The starting design is a helical minibinder of 66 residues that lies with its second and third helices against SgrB, a protein from Enterobacteriaceae. All structures and binding effects described here are computed, not measured.

SgrB target: MDNGIDWFFNFLYVNRHSDNAGFEGLARGRGEHALMVAQEKKPLRLYVTDRSPDALSVSDSLTHRASLPWFLKDISGLHYDRNNGLLYVLSHESAVVVVSGLDGGRKVMSLHRGLCGLRSDIPQAEGITSDDRDTLWIVSEPNLFYRFTRTAAS

Starting binder: SLEEMIRRAKNPEGLSPAEMIQLAFDLGFDANDMHERGEITEEERDEVSMLAWRLHKKAERILANQ

Folding the sequences together gives this model.
């Protein structure tokens, strides 16, 4: 017997809503077993499993989509703050993080050089997470790790 | 209002690049929301979204030259 991981394959879902762009983001959603899945582009879509019948499978079509503008160039990462109902959508090509509230409030964090304290553009932002309080992290190729802390609004 | 944001996007003098980017996304979000609610047509939504895209590109160009 192999000494590896004891996780077993159970289910494959193939996204038939796009033939040339796939899923690029995955995060825990609102409920205990809910998931959020991002379609990278063409078109950009967010799917949710707001009533997942099975924590191990997505057996029905993902029916929720977020109102992301079509000019958002890609989605390269996804994080969901379950406590505050905030979805963080990382776009490397647009150099933003979109923070979307469940009540429809939306805020954009610019990641362009010269903003948020950045001295240069992030070369290839591909991962995002948060402590869901005051700290946000982004990872980038080739080997970069960024930390952002919230500042008081003034 | 959407009308006020459109006017500002067409005449963005005085806006910082960060403010331009925020306005562009606000336009896109509001146009999508209004279209989903049936308040504007798909063509109207797309027109606002194109304006927002042009503003976003302007901000990116300014930032690239810093």
């Amino acid at each position: 017997m192999d000494n590896g991981i004891d996780w077993f394959f159970n289910f494959l879902y193939v996204n038939r809503h796009s033939d040339n762009a796939g899923f690029e983001g995955l995060a825990r959603g609102r409920g205990e077993h809910a998931l959020m899945v991002a379609q990278e582009k063409k078109p950009l879509r967010l799917y949710v499993t707001d009533r997942s019948p099975d924590a191990l499978s997505v057996s029905d079509s993902l029916t929720h989509r977020a109102s992301l503008p079509w000019f958002l160039k890609d989605i390269s990462g996804l994080h969901y703050d379950r406590n505050n109902g905030l979805l963080y959508v990382l776009s490397h090509e647009s150099a933003v993080v979109v923070v979307s509230g469940l009540d429809g409030g939306r805020k954009v964090m610019s990641l362009h050089r010269g903003l948020c304290g950045l001295r240069s553009d992030i070369p290839q932002a591909e991962g995002i997470t948060s402590d869901d309080r005051d700290t946000l992290w982004i990872v980038s190729e080739p080997n970069l790790f960024y930390r952002f802390t919230r500042t008081a609004a003034s | 209002s959407l009308e006020e944001m459109i006017r500002r996007a067409k005449n963005p003098e005085g806006l910082s690049p960060a403010e331009m980017i925020q306005l562009a996304f606000d336009l896109g979000f509001d146009a999508n929301d209004m279209h989903e609610r049936g308040e504007i047509t798909e063509e109207e939504r797309d027109e606002v979204s194109m304006l927002a895209w042009r503003l976003h590109k302007k901000a990116e160009r300014i930032l690239a030259n810093q």

On binder helix 2, F25 and F29 cover a largely hydrophobic target patch that includes P69 and V98, while D33 forms a salt bridge with target R106. Helix 3 runs past the target's W70 and F71 and ends beside its H112, R113 and L115. Every substitution is in the binder and is judged against the current lead, initially this design.

What happens with Q22I+E60L, given that Q22 hydrogen-bonds to the backbone of target V108 and E60 rests against target H112? The predicted effect is strongly negative, and the binder can no longer be placed reliably on the target. Neither new side chain can form hydrogen bonds, which may be the trouble, but their separate effects are unknown.

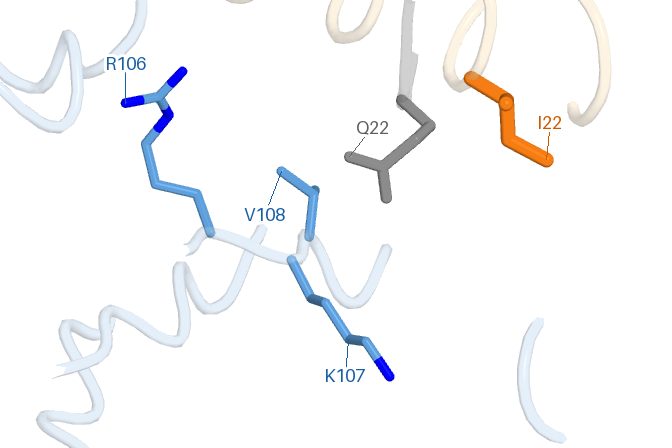
Q22I near target R106, K107 and V108, with the old side chain gray, the new one orange and target residues blue. The close-ups each come from a single predicted structure, whose polar contacts are dashed; the discussion ignores those that don't recur across predictions.

Binder W53 lies on target W70 and F71, while H56 only grazes target F71, S94 and H112. How does W53A+H56F fare? It is predicted to be helpful and becomes the current lead. A53 still meets F71, F56 settles against F71 and S94, and binder Q22 gains a hydrogen bond to the backbone of target R106. Phenylalanine may suit this partly aromatic surface better than the more polar histidine, although either substitution could contribute.

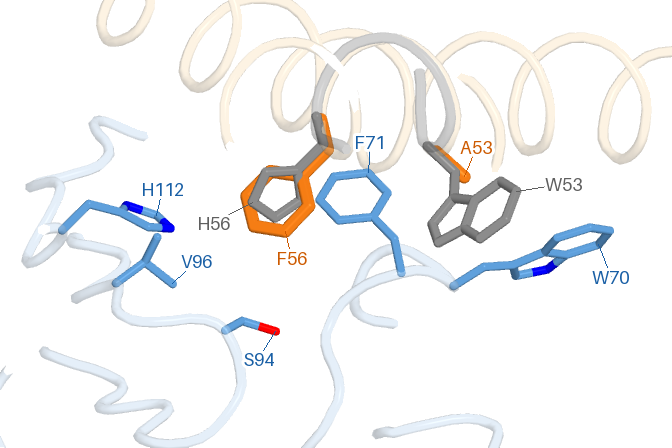
W53A+H56F beside target W70, F71, S94, V96 and H112.

What about K10R+A52G, where K10 on helix 1 has no lasting target contact and A52 touches target F71? The predicted effect is positive, and both substitutions are carried forward. R10 makes no steady contact either, G52 hardly reaches F71, and binder F29 picks up target S67. Removing a methyl group might let the helices settle differently, but the contacts offer no clear explanation.

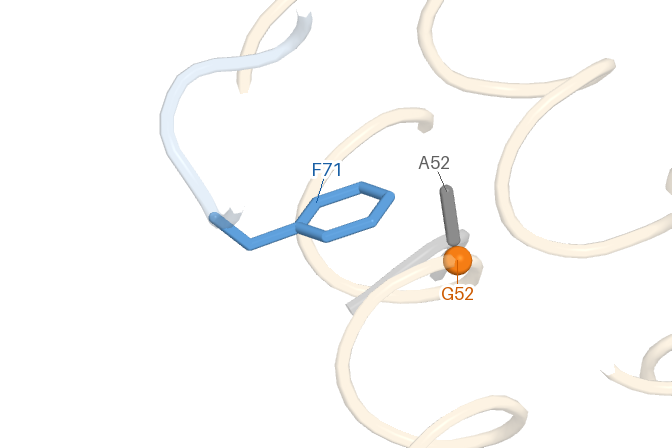
A52G next to target F71.

Binder M50 leans on target W70. What does M50E do? It is predicted to be harmless but no improvement, so the current lead stays. Glutamate only brushes W70, while binder F56 gains contact with target V96. The methionine contact seems either minor or easily compensated.

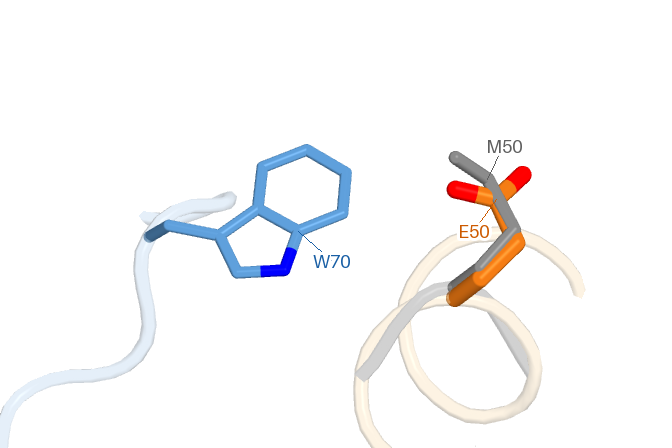
M50E next to target W70.

How does N32G+A53E turn out, when N32 hydrogen-bonds to the backbone of target L68 and A53 sits against target W70 and F71? This pair is predicted to be harmful. G32 loses the hydrogen bond, and E53 keeps only F71. The missing bond and glycine's tendency to loosen a helix are plausible causes, though this design does not isolate them.

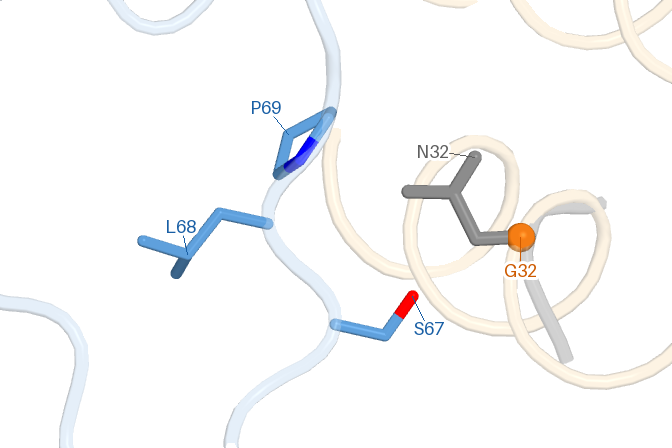
N32G beside target S67, L68 and P69.

Binder Q22 now bonds to the backbones of target R106 and V108 and touches K107, while binder E60 bonds to target H112. What follows from Q22H+E60Q? The predicted effect is negative. H22 still touches V108 but makes neither backbone bond, whereas Q60 keeps its bond to H112. That points toward position 22, although removing the charge at 60 may also matter.

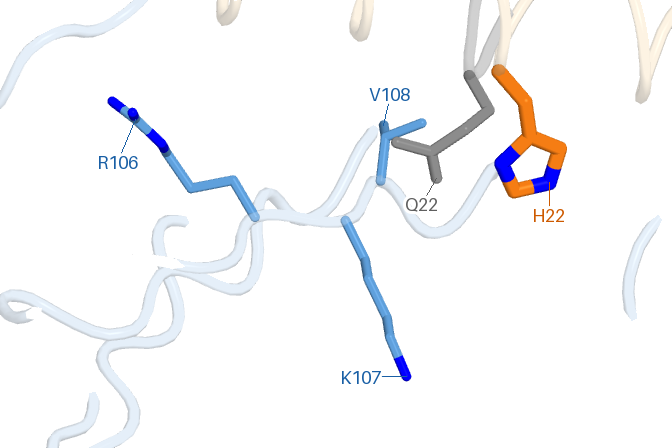
Q22H beside target R106, K107 and V108.

What is the result of E60Q+L63K, with E60 bonded to target H112 and L63 lying across target H112 and L115? The design is predicted to be very harmful to binding. Q60 has only glancing contacts, K63 keeps H112 but loses L115, and binder A64 loses its backbone bond to target R113. Charged lysine is probably a poor partner for L115, and the pair may loosen this end of helix 3.

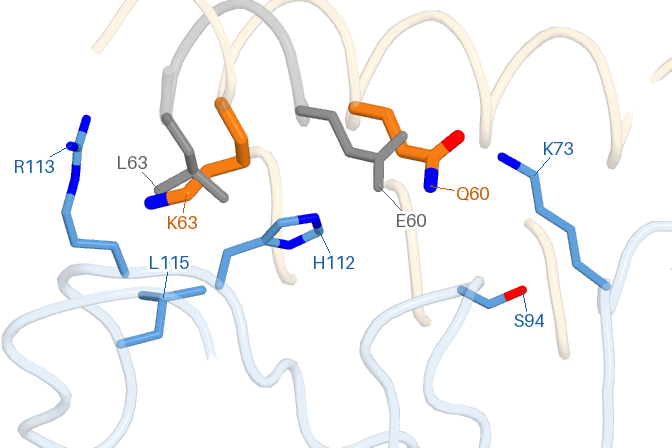
E60Q+L63K among target K73, S94, H112, R113 and L115.

Binder S49 touches target W70. How does S49T compare? Its predicted effect is positive, and it joins the current lead. T49 reaches both W70 and F71, and binder D46 gains a hydrogen bond to W70. Threonine keeps the hydroxyl and adds a methyl group, which likely fills space beside the two aromatic rings.

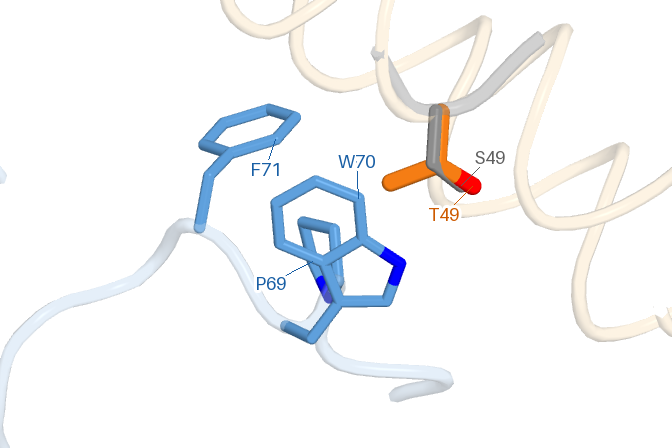
S49T beside target P69, W70 and F71.

What does F29D do to a position that spans target S67, P69, V98, R106 and V108? It is predicted to be very harmful. D29 forms a salt bridge with R106 but gives up the other partners. An ion pair apparently cannot repay the loss of a ring covering so much nonpolar surface.

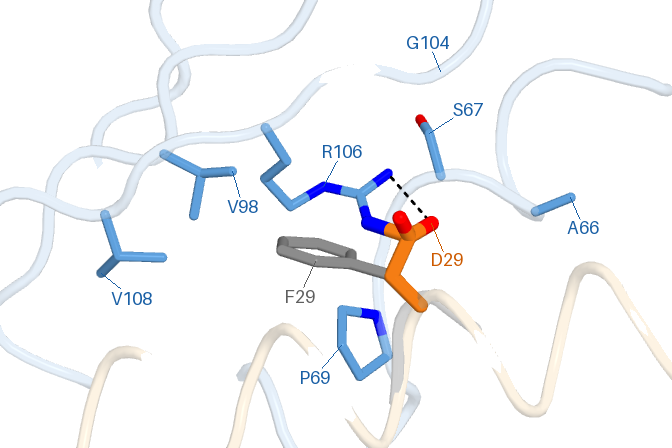
F29D among target A66, S67, P69, V98, G104, R106 and V108.

In the current lead, A53 contacts target F71. Does A53M change anything? The predicted effect is about neutral, and alanine stays. Methionine reaches target W70 as well as F71, so an added contact need not mean a better design.

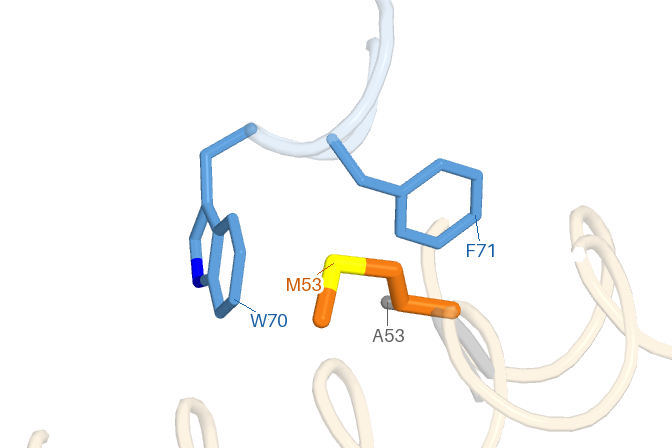
A53M beside target W70 and F71.

Near the binder's C-terminus, the backbone of A64 hydrogen-bonds to target R113. What comes of A64D? It is predicted to be harmless, with no gain, and is not kept. D64 loses the bond and scarcely meets R113 despite their opposite charges, suggesting that this contact contributes little.

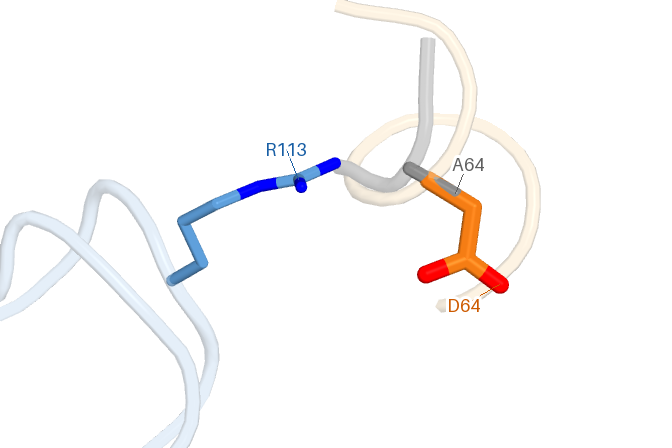
A64D next to target R113.

How does G52A+F56K perform, when G52 skims target F71 and F56 nestles against target F71, S94 and H112? The predicted effect is strongly negative. A52 regains contact with F71, while K56 trades the ring's packing for a hydrogen bond to the S94 backbone. The lost aromatic packing is a likely cause, though the pair alone cannot establish that.

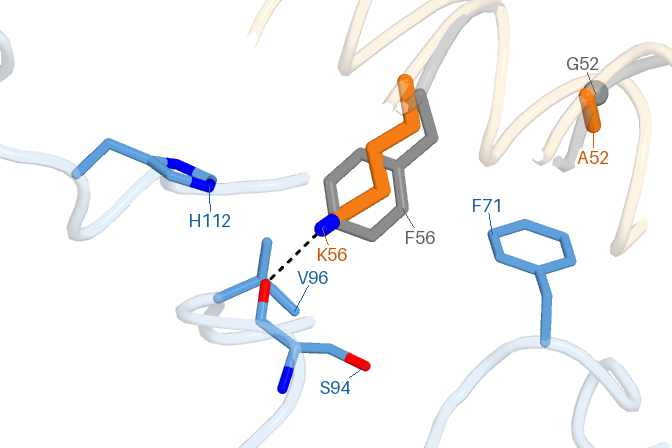
G52A+F56K beside target F71, S94, V96 and H112.

Binder F25 sits among target P69, F71, L72, V96, V98 and V108, and E60 both bonds to and rests on target H112. What about F25L+E60D? Together they are predicted to be very harmful. L25 no longer reaches L72 or V98, and D60 keeps the hydrogen bond but not the packing. Each substitution preserves broad chemical character, so size and reach appear to matter at one or both sites.

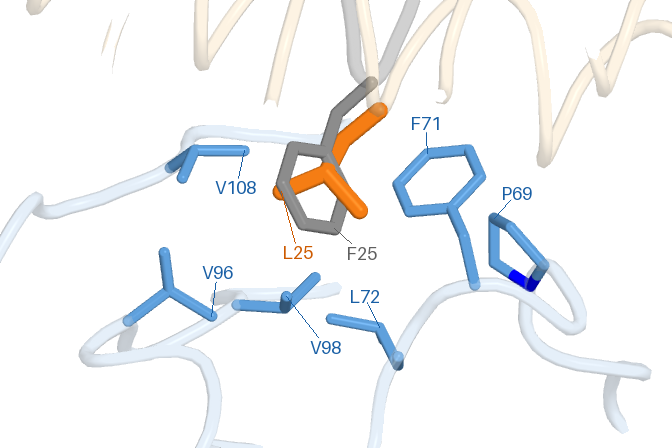
F25L among target P69, F71, L72, V96, V98 and V108.

What happens with Q22L+M50L, where Q22 touches target K107 and bonds to the V108 backbone, and M50 contacts target W70? Here the predicted effect is negative. L50 still contacts W70, while L22 touches V108 but loses K107 and the hydrogen bond. Every design replacing Q22 has fared worse, consistent with a useful backbone bond, though each carries a second substitution.

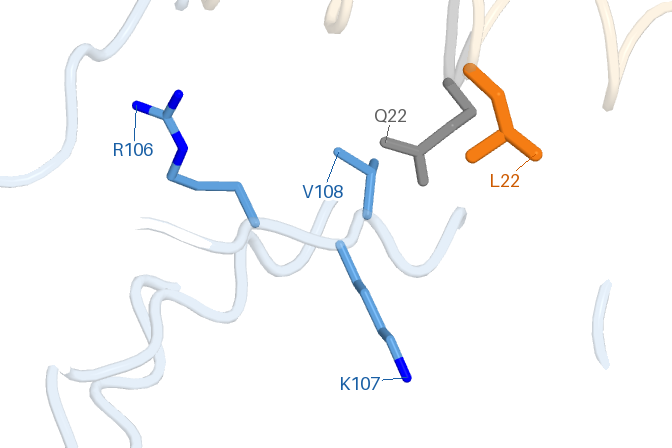
Q22L beside target R106, K107 and V108.

What does F56K do alone, replacing the ring that meets target F71, S94 and H112? It is predicted to be very harmful. K56 again bonds to the S94 backbone without reproducing the ring's packing, and binder D46 loses its bond to target W70. F56K is thus enough for a large predicted loss without G52A, probably because a flexible, charged chain covers this surface poorly.

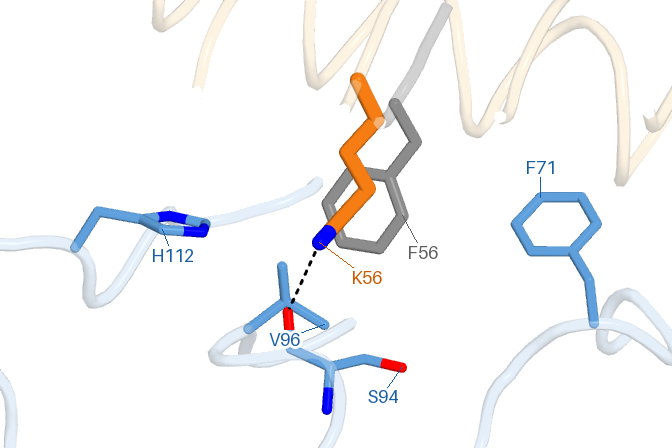
F56K beside target F71, S94, V96 and H112.

Binder I21 lightly brushes target V96, V108, S110, H112 and L115, while E60 holds target H112. How does I21S+E60Q fare? The predicted effect is negative. S21 retains only a faint contact with S110, and Q60 leaves H112 to bond to the backbone of target S94. Either the lost nonpolar bulk or the lost H112 interaction could be responsible.

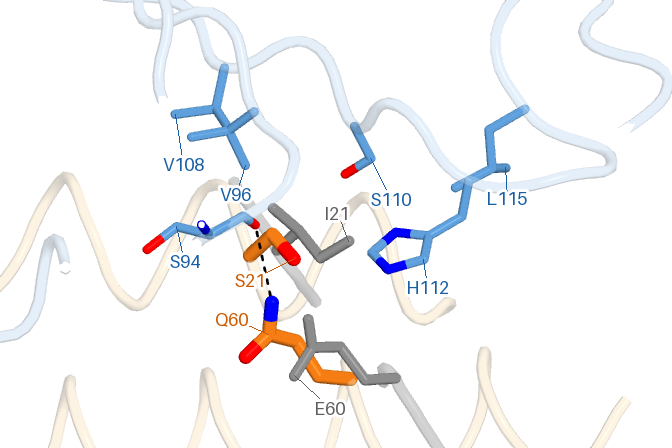
I21S+E60Q among target S94, V96, V108, S110, H112 and L115.

And F56T, at the position facing target F71, S94 and H112? Its predicted effect is strongly negative. T56 makes no lasting target contact, and binder N32 loses its bonds to the backbones of target S67 and L68. Threonine is presumably too short to bridge the gap, and like lysine it lacks a broad, flat face.

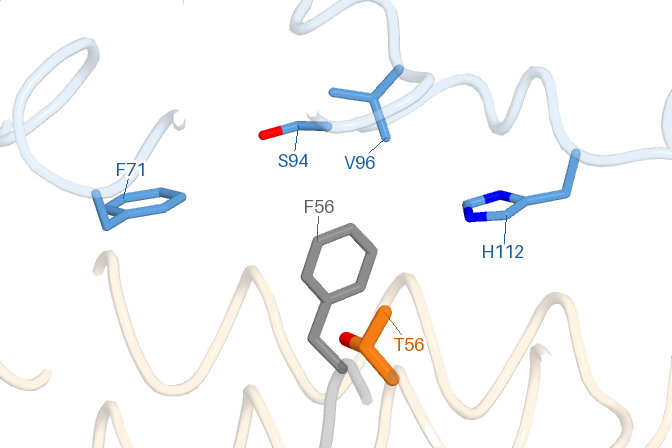
F56T beside target F71, S94, V96 and H112.

What results from I21V+A53E, with I21 at the fringe of the interface and A53 against target F71? The pair is predicted to be harmless, bringing no advantage, and is not adopted. V21 still grazes target V96, V108 and S110, and E53 lies against target W70 and F71. Both positions seem tolerant of these changes, which makes N32G the likelier cause of the loss with N32G+A53E.

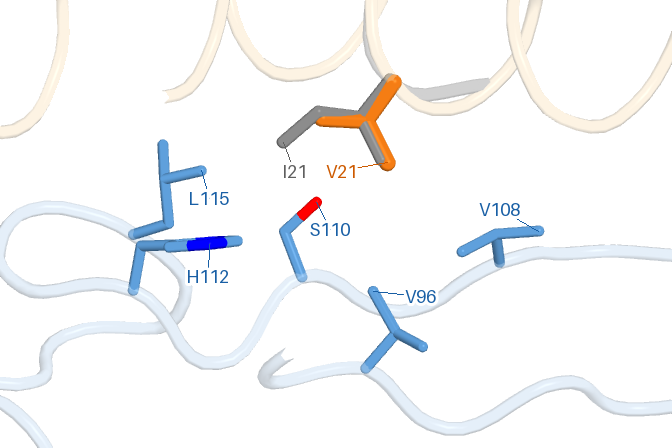
I21V among target V96, V108, S110, H112 and L115.

The best design overall carries K10R+S49T+A52G+W53A+H56F. Relative to the start, the predicted effect is strongly positive, and the interface is modelled with confidence.

Final binder: SLEEMIRRARNPEGLSPAEMIQLAFDLGFDANDMHERGEITEEERDEVTMLGARLFKKAERILANQ

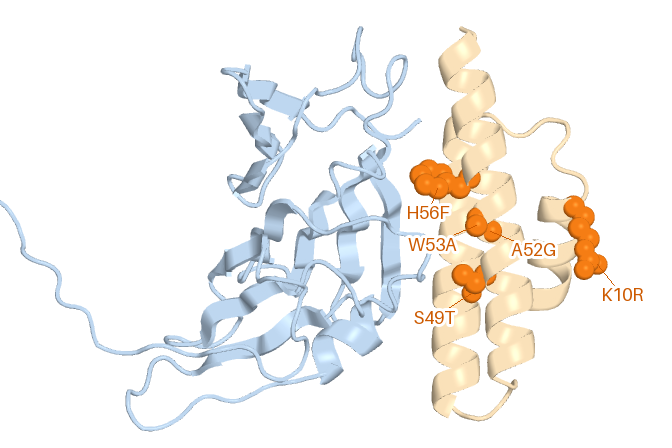
The final complex, with the target pale blue, the binder pale orange and side chains that differ from the start as orange spheres.

Against SgrB, the predictions favor aromatic rings at binder positions 25, 29 and 56. F25 and F29 cover the target's hydrophobic patch around P69, V98 and V108, and F56 lies against its F71, S94 and H112. Single substitutions support this at 29 and 56, while the evidence at 25 comes from a pair. Beside target W70 and F71, threonine is preferred to serine at binder position 49.

Around this core, the predictions favor binder Q22 and N32 for hydrogen bonds to the target backbone, E60 for target H112, and nonpolar L63 for target L115, all inferred from paired substitutions. Binder positions 50, 53 and 64 are more forgiving. The changes to avoid are shrinking the core rings, trading them for a lone salt bridge or hydrogen bond, and removing the amide side chains that reach the target's backbone.